The target is an isomerase from Betaproteobacteria, or possibly one domain of it.

Target sequence: MLLDEMLKWYEAISPQNLHEIERFYSADAWFKDPFNEVNGAVDIRRIFAHMFETTQKPRFVMRDRVLQGEMVFITWDFVFGLQGKAYSVHGASHLKLNAQGQVCYHRDYWDAAEELFQKLPVIGMPIRWLRRQFALKDLR

Starting minibinder sequence: MAFFMLFPPIPLLFAIAADDPNGEEMLEILEEFVEEHGLDGDASVSELKDFARRLRRAAERAGNEEALRVVDIMERDIDFMEEMQERQRRRQ

Folding the sequences together gives this model.
């Protein structure tokens, strides 16, 4: 299936194979993440090119997949470096496939507060501690 | 835009500011932004530019060159997001 090829491609993604986005995505595919909403495989390709320009060794690890008809829901880890520090973010994608098996709809979701605050050793602790104090008071 | 472009700089700036004895102003700006907008990207381009400008000024006052390099990355991400929004506007 074209979807299986795409998921393998995501795990091997590099600047040299970004052109394959135009094979896996329809020309008019809709893409949304927290910062952007775009139409077109060409502009989706630009987003991934920017990722390689601004992060170090970015890679995806595909985890769970649910497929029902043309609907696909995938969870993944995105692993990357920035200024020599390593990060990992867990997220999900809601995809819809057209009759040719290409992605025509792609929406990313992730909870940055949960993923990033748990990985901040200094700042995240005080906020989590305060939230626990409020929860205990509410029970009284 | 890929959600990671603005979020990777934010946790890195938290770490840099926390290690800097003069980083308190940067921490206040970062915490205020995250409390208002979270990390899910509901800030407008204008709000993101204001955030980056405030961080740059705070990093300059702290003399923190590592933070300034990360702000450079953040500004590139914001400019890219603005360009992509403009490209989509022209397609209408």
């Amino acid at each position: 299936m074209l979807l299986d090829e795409m998921l393998k491609w995501y795990e091997a993604i590099s600047p040299q194979n970004l052109h394959e986005i135009e094979r896996f995505y329809s020309a008019d595919a809709w893409f949304k993440d927290p910062f952007n909403e775009v139409n077109g495989a060409v502009d989706i390709r630009r987003i991934f090119a920017h990722m390689f320009e601004t992060t170090q060794k970015p890679r995806f690890v595909m985890r769970d997949r649910v497929l029902q008809g043309e609907m696909v829901f995938i969870t993944w880890d995105f692993v990357f470096g920035l200024q020599g520090k390593a990060y990992s973010v867990h997220g999900a994608s809601h995809l819809k496939l057209n009759a040719q098996g290409q992605v025509c709809y792609h929406r990313d979701y992730w909870d940055a507060a949960e993923e990033l605050f748990q990985k901040l050793p200094v700042i995240g602790m005080p906020i989590r501690w305060l939230r626990r104090q409020f929860a205990l008071k509410d029970l009284r | 835009m890929a959600f990671f472009m603005l979020f990777p700089p934010i946790p890195l700036l938290f770490a840099i500011a926390a290690d800097d004895p003069n980083g308190e102003e940067m921490l206040e700006i970062l915490e205020e932004f995250v409390e208002e907008h979270g990390l899910d990207g509901d800030a407008s381009v204008s709000e993101l530019k204001d955030f980056a400008r405030r961080l740059r000024r705070a990093a300059e006052r702290a003399g923190n060159e590592e933070a300034l390099r990360v702000v450079d990355i953040m500004e590139r991400d914001i400019d890219f997001m603005e360009e992509m929004q403009e490209r989509q506007r022209r397609r209408q």

All interfaces and binding changes described here are predicted by a computational model, not measured.

The first trial changes binder methionine 5 to tyrosine in helix 1 and aspartate 77 to tyrosine in helix 4, and the pair is predicted to be harmful. Tyr5 leaves the target's His50 for Ile47 and Met51, while Tyr77 lies against His50 without the hydrogen bond that aspartate makes. Losing that bond may outweigh the new packing, and the starting design remains the current lead.

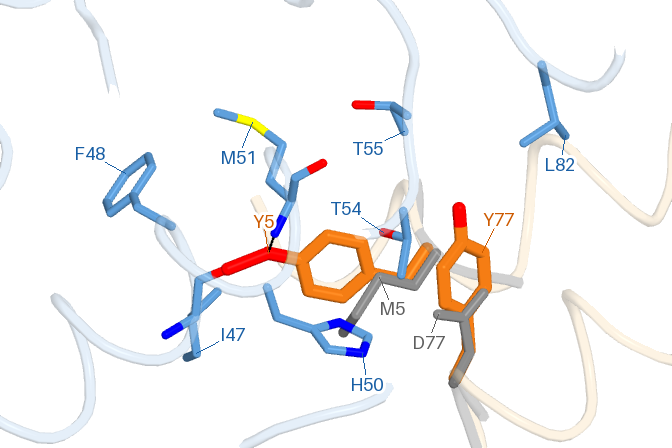
Methionine 5 and aspartate 77 to tyrosine near target Ile47, His50, Met51 and Thr54, with old side chains gray, new ones orange and target residues blue. Throughout, dashed lines are the polar contacts of just the one model drawn; the text goes by what most predictions agree on, which may be fewer bonds.

The next trial combines phenylalanine 3 to tyrosine in helix 1 with methionine 84 to glutamate and arginine 87 to glutamate in helix 4. It scores far below the current lead, and the model cannot place the binder reliably. In the lead, Met84 rests against the target's Asp43 and Arg87 forms a salt bridge with it, so two new negative charges there could be repelled.

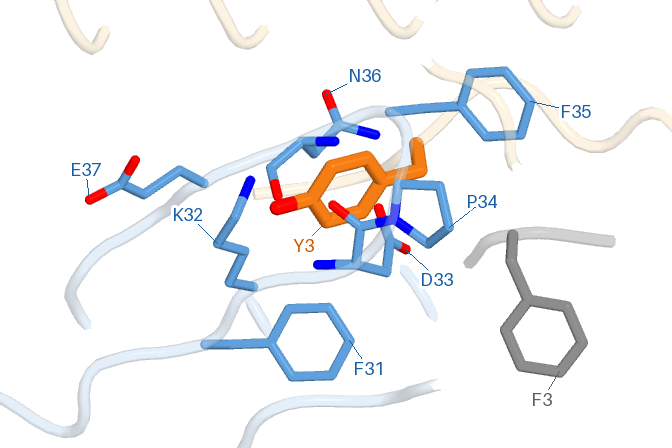
Phenylalanine 3 to tyrosine, overlaid on the earlier pose, near target Asp33, Pro34 and Phe35.

Changing proline 8 to valine and leucine 12 to glycine, both in helix 1, is predicted to be harmless but brings no gain. Glycine gives up leucine's contacts with the target's Leu82, Gln83 and Lys85, while valine keeps target Phe80 and adds Leu82 and Tyr87. The effects may cancel, and neither replacement is kept.

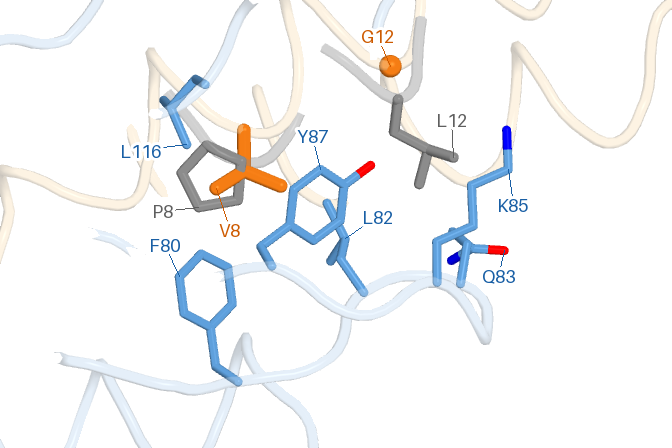
Proline 8 to valine and leucine 12 to glycine beside target Phe80, Leu82 and Tyr87.

With arginine 76 to lysine and aspartate 77 to asparagine in helix 4, the modelled interface improves, and this design becomes the current lead. Position 76 only grazes the target before and after, and Asn77 retains the hydrogen bond to target His50. Unlike the earlier tyrosine, asparagine preserves aspartate's size while dropping its charge, but the nearly unchanged contacts do not explain the gain.

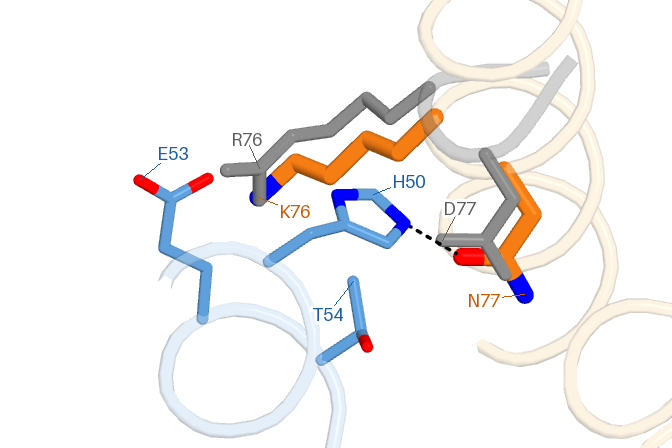
Arginine 76 to lysine and aspartate 77 to asparagine near target His50, Glu53 and Thr54.

Also in helix 4, phenylalanine 80 to serine with glutamine 88 to histidine is predicted to destabilize the complex greatly, leaving no dependable binding position. In the current lead, the binder's Phe80 covers target Arg46, Ile47 and His50, and Gln88 touches target Val38 and hydrogen-bonds to Asp43. Serine cannot fill a ring's space, and histidine may not reproduce the bond, so either could be responsible.

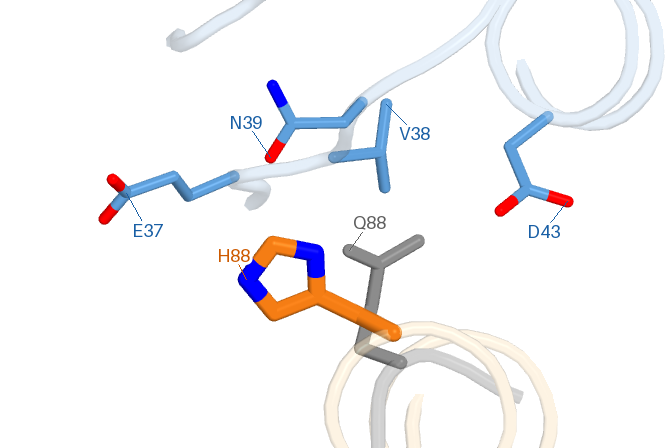
Glutamine 88 to histidine beside target Val38, Asn39 and Asp43.

Phenylalanine 7 to tyrosine in helix 1, together with glutamate 36 to tyrosine in helix 2, scores level with the current lead and is not kept. Tyr7 holds on to the target's Leu116 and also meets Phe35, suggesting room for a hydroxyl. Binder position 36 has no lasting contact in either form.

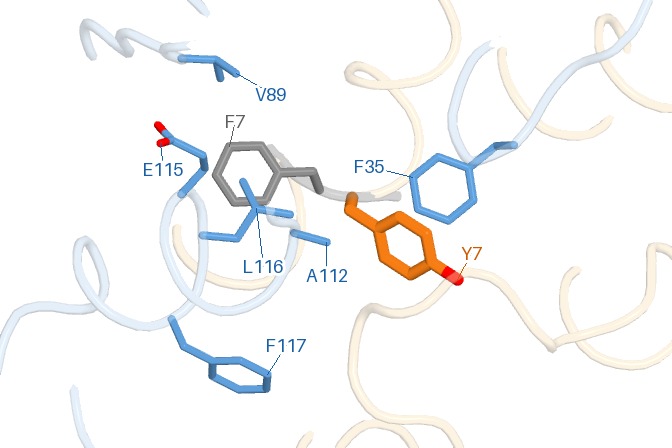
Phenylalanine 7 to tyrosine near target Phe35 and Leu116.

The following trial makes three replacements: glutamate 31 to tryptophan in helix 2, leucine 39 to glutamate in a loop, and methionine 84 to aspartate in helix 4. Predicted binding is much weaker, and the binder shifts. Trp31 trades a salt bridge with target Arg128 for packing around Met125 and Trp129. Glu39 abandons the target's nonpolar Ala113 and Phe117, and Asp84 leaves Asp43 to pair with Arg46. The new contacts apparently cannot offset putting charges at two hydrophobic positions.

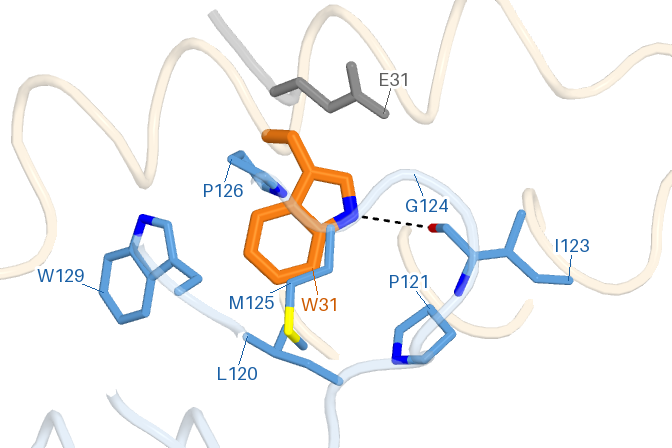
Glutamate 31 to tryptophan near target Leu120, Met125, Pro126 and Trp129.

When phenylalanine 4 to glycine in helix 1 accompanies glutamate 31 to aspartate in helix 2 and isoleucine 73 to phenylalanine in helix 4, the modelled interface deteriorates. Gly4 replaces a glancing contact at target Trp110 with a backbone hydrogen bond to Asp33, and Asp31 loses the Arg128 salt bridge. Phe73 spreads toward target Thr54, Thr55 and Phe80. The binder moves and helix 1 sheds several hydrophobic contacts, which may explain the cost. The current lead stands.

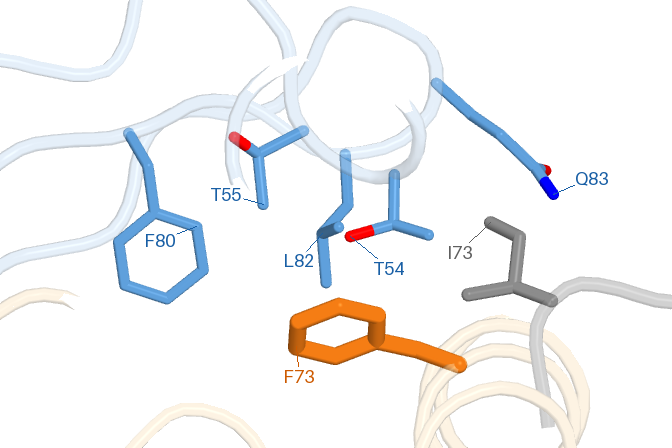
Isoleucine 73 to phenylalanine among target Thr54, Thr55, Phe80 and Leu82.

Phenylalanine 3 to tyrosine in helix 1, now paired with valine 34 to leucine in helix 2, leaves predicted binding about the same and is not carried forward. Tyr3 keeps the target's Phe35 but loses Trp110 and Ala112, while position 34 stays clear of the interface. This tolerance suggests that the glutamates at 84 and 87 were the larger problem in the second trial.

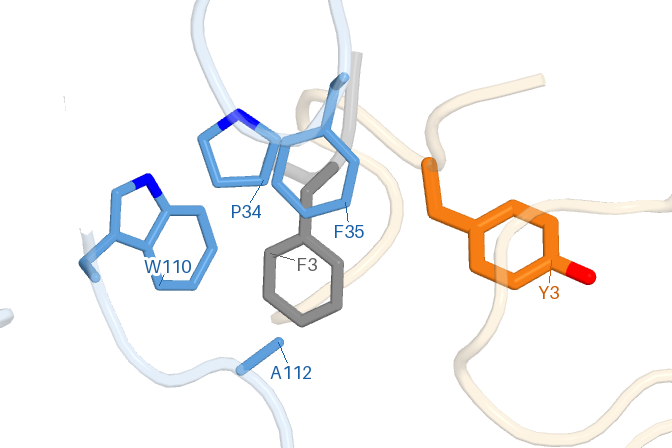
Phenylalanine 3 to tyrosine near target Phe35, Trp110 and Ala112.

Glutamate 35 to arginine in helix 2 and aspartate 40 to serine in the following loop are predicted to be harmless, without displacing the current lead. Position 35 has no consistent partner, and position 40 only brushes the target near Phe35. Charge seems to matter little this far out on the rim.

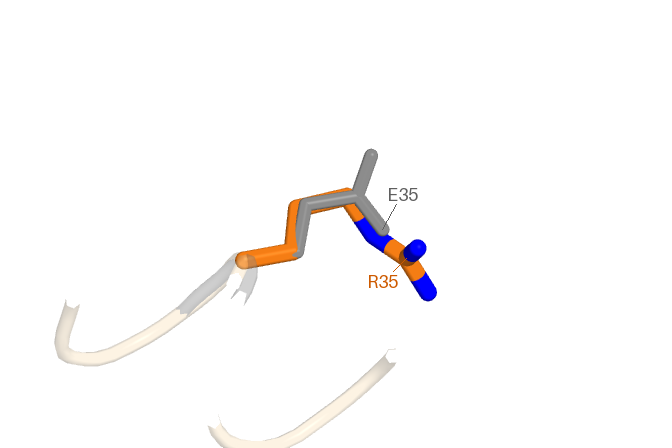
Glutamate 35 to arginine, with the old binder overlaid on the new pose and no target residue near enough to draw.

Another trial joins phenylalanine 7 to tyrosine in helix 1 with histidine 37 to tyrosine in helix 2, and the modelled interface is no better or worse. Tyr7 exchanges the target's Leu116 for Phe35 and Trp110, and Tyr37 just reaches Arg132. Trading one hydrophobic neighbor for others seems an even swap, and the current lead is unchanged.

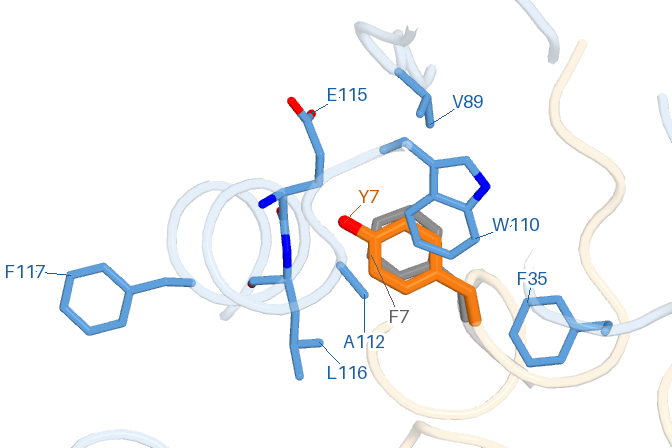
Phenylalanine 7 to tyrosine among target Phe35, Trp110 and Leu116.

Proline 8 to alanine and leucine 12 to histidine in helix 1, with leucine 39 to phenylalanine in the loop, are predicted to stabilize the complex, and all three enter the current lead. Ala8 keeps target Phe80 but lets go of Leu82. His12 retains leucine's neighbors and adds a hydrogen bond to target Tyr87, which suits this partly polar patch. Phe39 moves from target Ala113 and Phe117 to Leu116, and the binder's Phe3 gains Asp33, Asn36 and Ile47 as partners. The new bond is a plausible contributor, but no replacement is isolated.

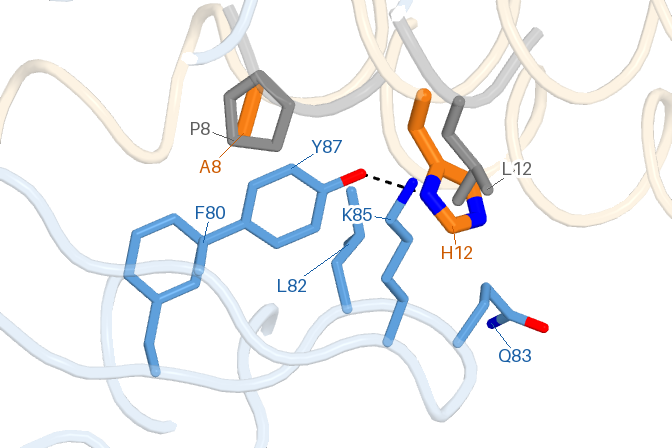
Proline 8 to alanine and leucine 12 to histidine beside target Phe80, Gln83, Lys85 and Tyr87.

Valine 70 to alanine and arginine 91 to lysine, both in helix 4, score above the current lead and are carried forward. Position 70 skims the target's Gln83 either way. Lys91 keeps the hydrogen bond to the backbone of target Asn39 and adds a salt bridge with Asp43, while the binder's His12 and the backbone of Glu66 gain hydrogen bonds to Gln83. These polar links may outweigh the few contacts lost nearby.

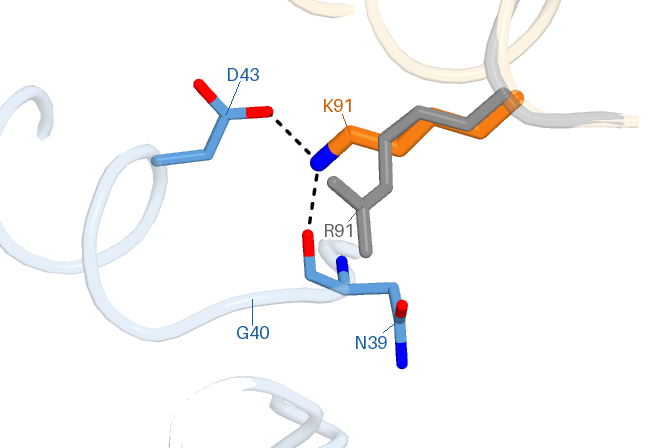
Arginine 91 to lysine near target Asn39, Gly40 and Asp43.

Glutamate 24 to glutamine in helix 2, phenylalanine 39 to leucine in the loop and phenylalanine 80 to asparagine in helix 4 are together predicted to be harmful. Position 24 is away from the target. Phe39, which in the current lead sits on target Ala112, Ala113 and Phe117, gives way to a leucine that makes only light contact. Asn80 keeps His50 but loses Arg46 and Ile47. Both rings probably supply packing that the smaller residues cannot, and both stay.

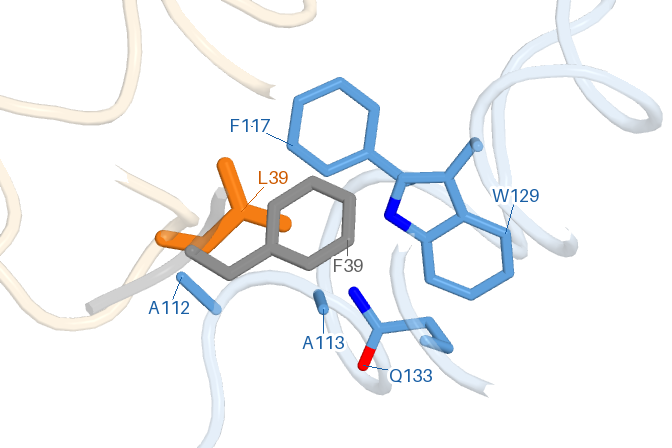
Phenylalanine 39 to leucine near target Ala112, Ala113 and Phe117.

With glutamate 66 to serine, isoleucine 73 to threonine and phenylalanine 80 to threonine, all in helix 4, predicted binding is far weaker than for the current lead. Ser66 adds a hydrogen bond to target Gln83, and Thr73 settles against Thr54. Thr80 hydrogen-bonds to His50 but, like asparagine, loses Arg46 and Ile47. Extra hydrogen bonds appear to be poor compensation for that aromatic cover.

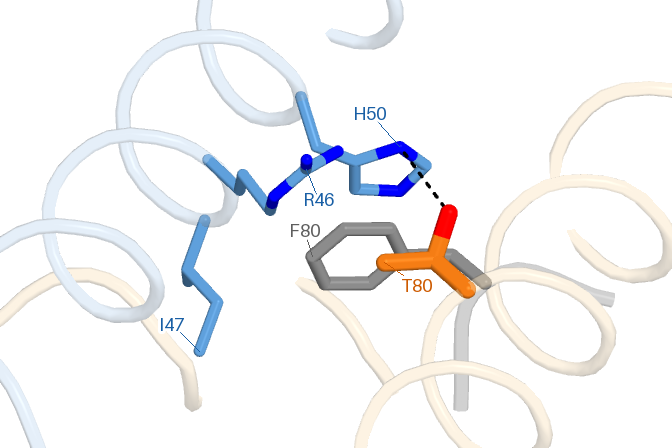
Phenylalanine 80 to threonine beside target Arg46, Ile47 and His50.

Alanine 2 to leucine with phenylalanine 7 to tyrosine, both in helix 1, makes no real difference to predicted binding and is not kept. Leu2 swaps the target's Phe48 and Met51 for Phe31 and Ile47, and the binder's Met1 loses target Met62. Position 7 touches target Phe35 with either ring. The hydrophobic contacts seem to be rearranged without being improved.

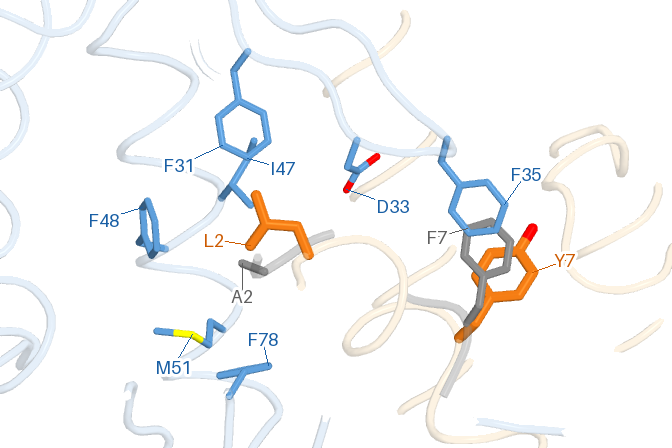
Alanine 2 to leucine and phenylalanine 7 to tyrosine near target Phe31, Phe35, Ile47 and Met51.

The best design is the one formed by valine 70 to alanine and arginine 91 to lysine, which also inherits Ala8, His12, Phe39, Lys76 and Asn77. It scores far above the starting design, and its interface is predicted with confidence.

Final sequence: MAFFMLFAPIPHLFAIAADDPNGEEMLEILEEFVEEHGFDGDASVSELKDFARRLRRAAERAGNEEALRAVDIMEKNIDFMEEMQERQRRKQ

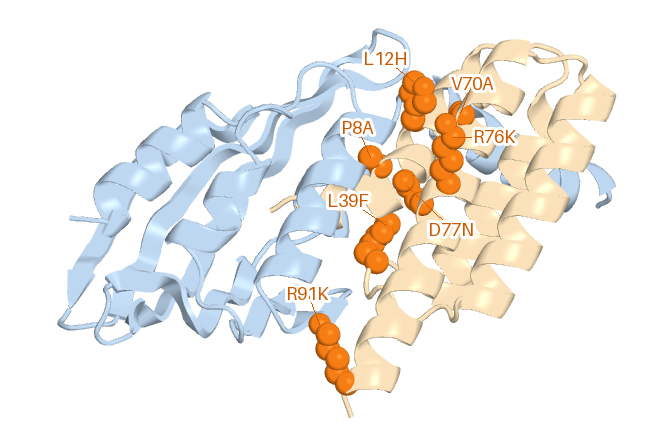
The whole final complex, with the target pale blue, the binder pale orange and side chains that differ from the start as orange spheres.

Against this target, the predictions favor a hydrophobic start to helix 1. Binder residues Met1 to Met5 nestle among nonpolar target side chains, including Phe31, Ile47, Met51, Trp76 and Trp110. Tyrosine at 3 or 7 is tolerated but offers no advantage. Farther along, the favored combination is alanine at 8, histidine at 12 to hydrogen-bond with target Gln83 and Tyr87, and phenylalanine at loop position 39 against target Ala112, Ala113 and Phe117.

On helix 4, the predictions favor asparagine at 77 for the bond to target His50, phenylalanine at 80 over Arg46 and Ile47, and methionine at 84 against Val38. Around these, binder Glu83 pairs with target Arg46, while Arg87, Gln88 and Lys91 offer positive charges or hydrogen bonds to target Asp43. The choices to avoid are smaller polar residues at 80 and acidic ones at 39, 84 or 87, though each is tested only alongside other replacements. Changes at the largely noncontacting positions 34 to 37 and 40 bring no predicted benefit.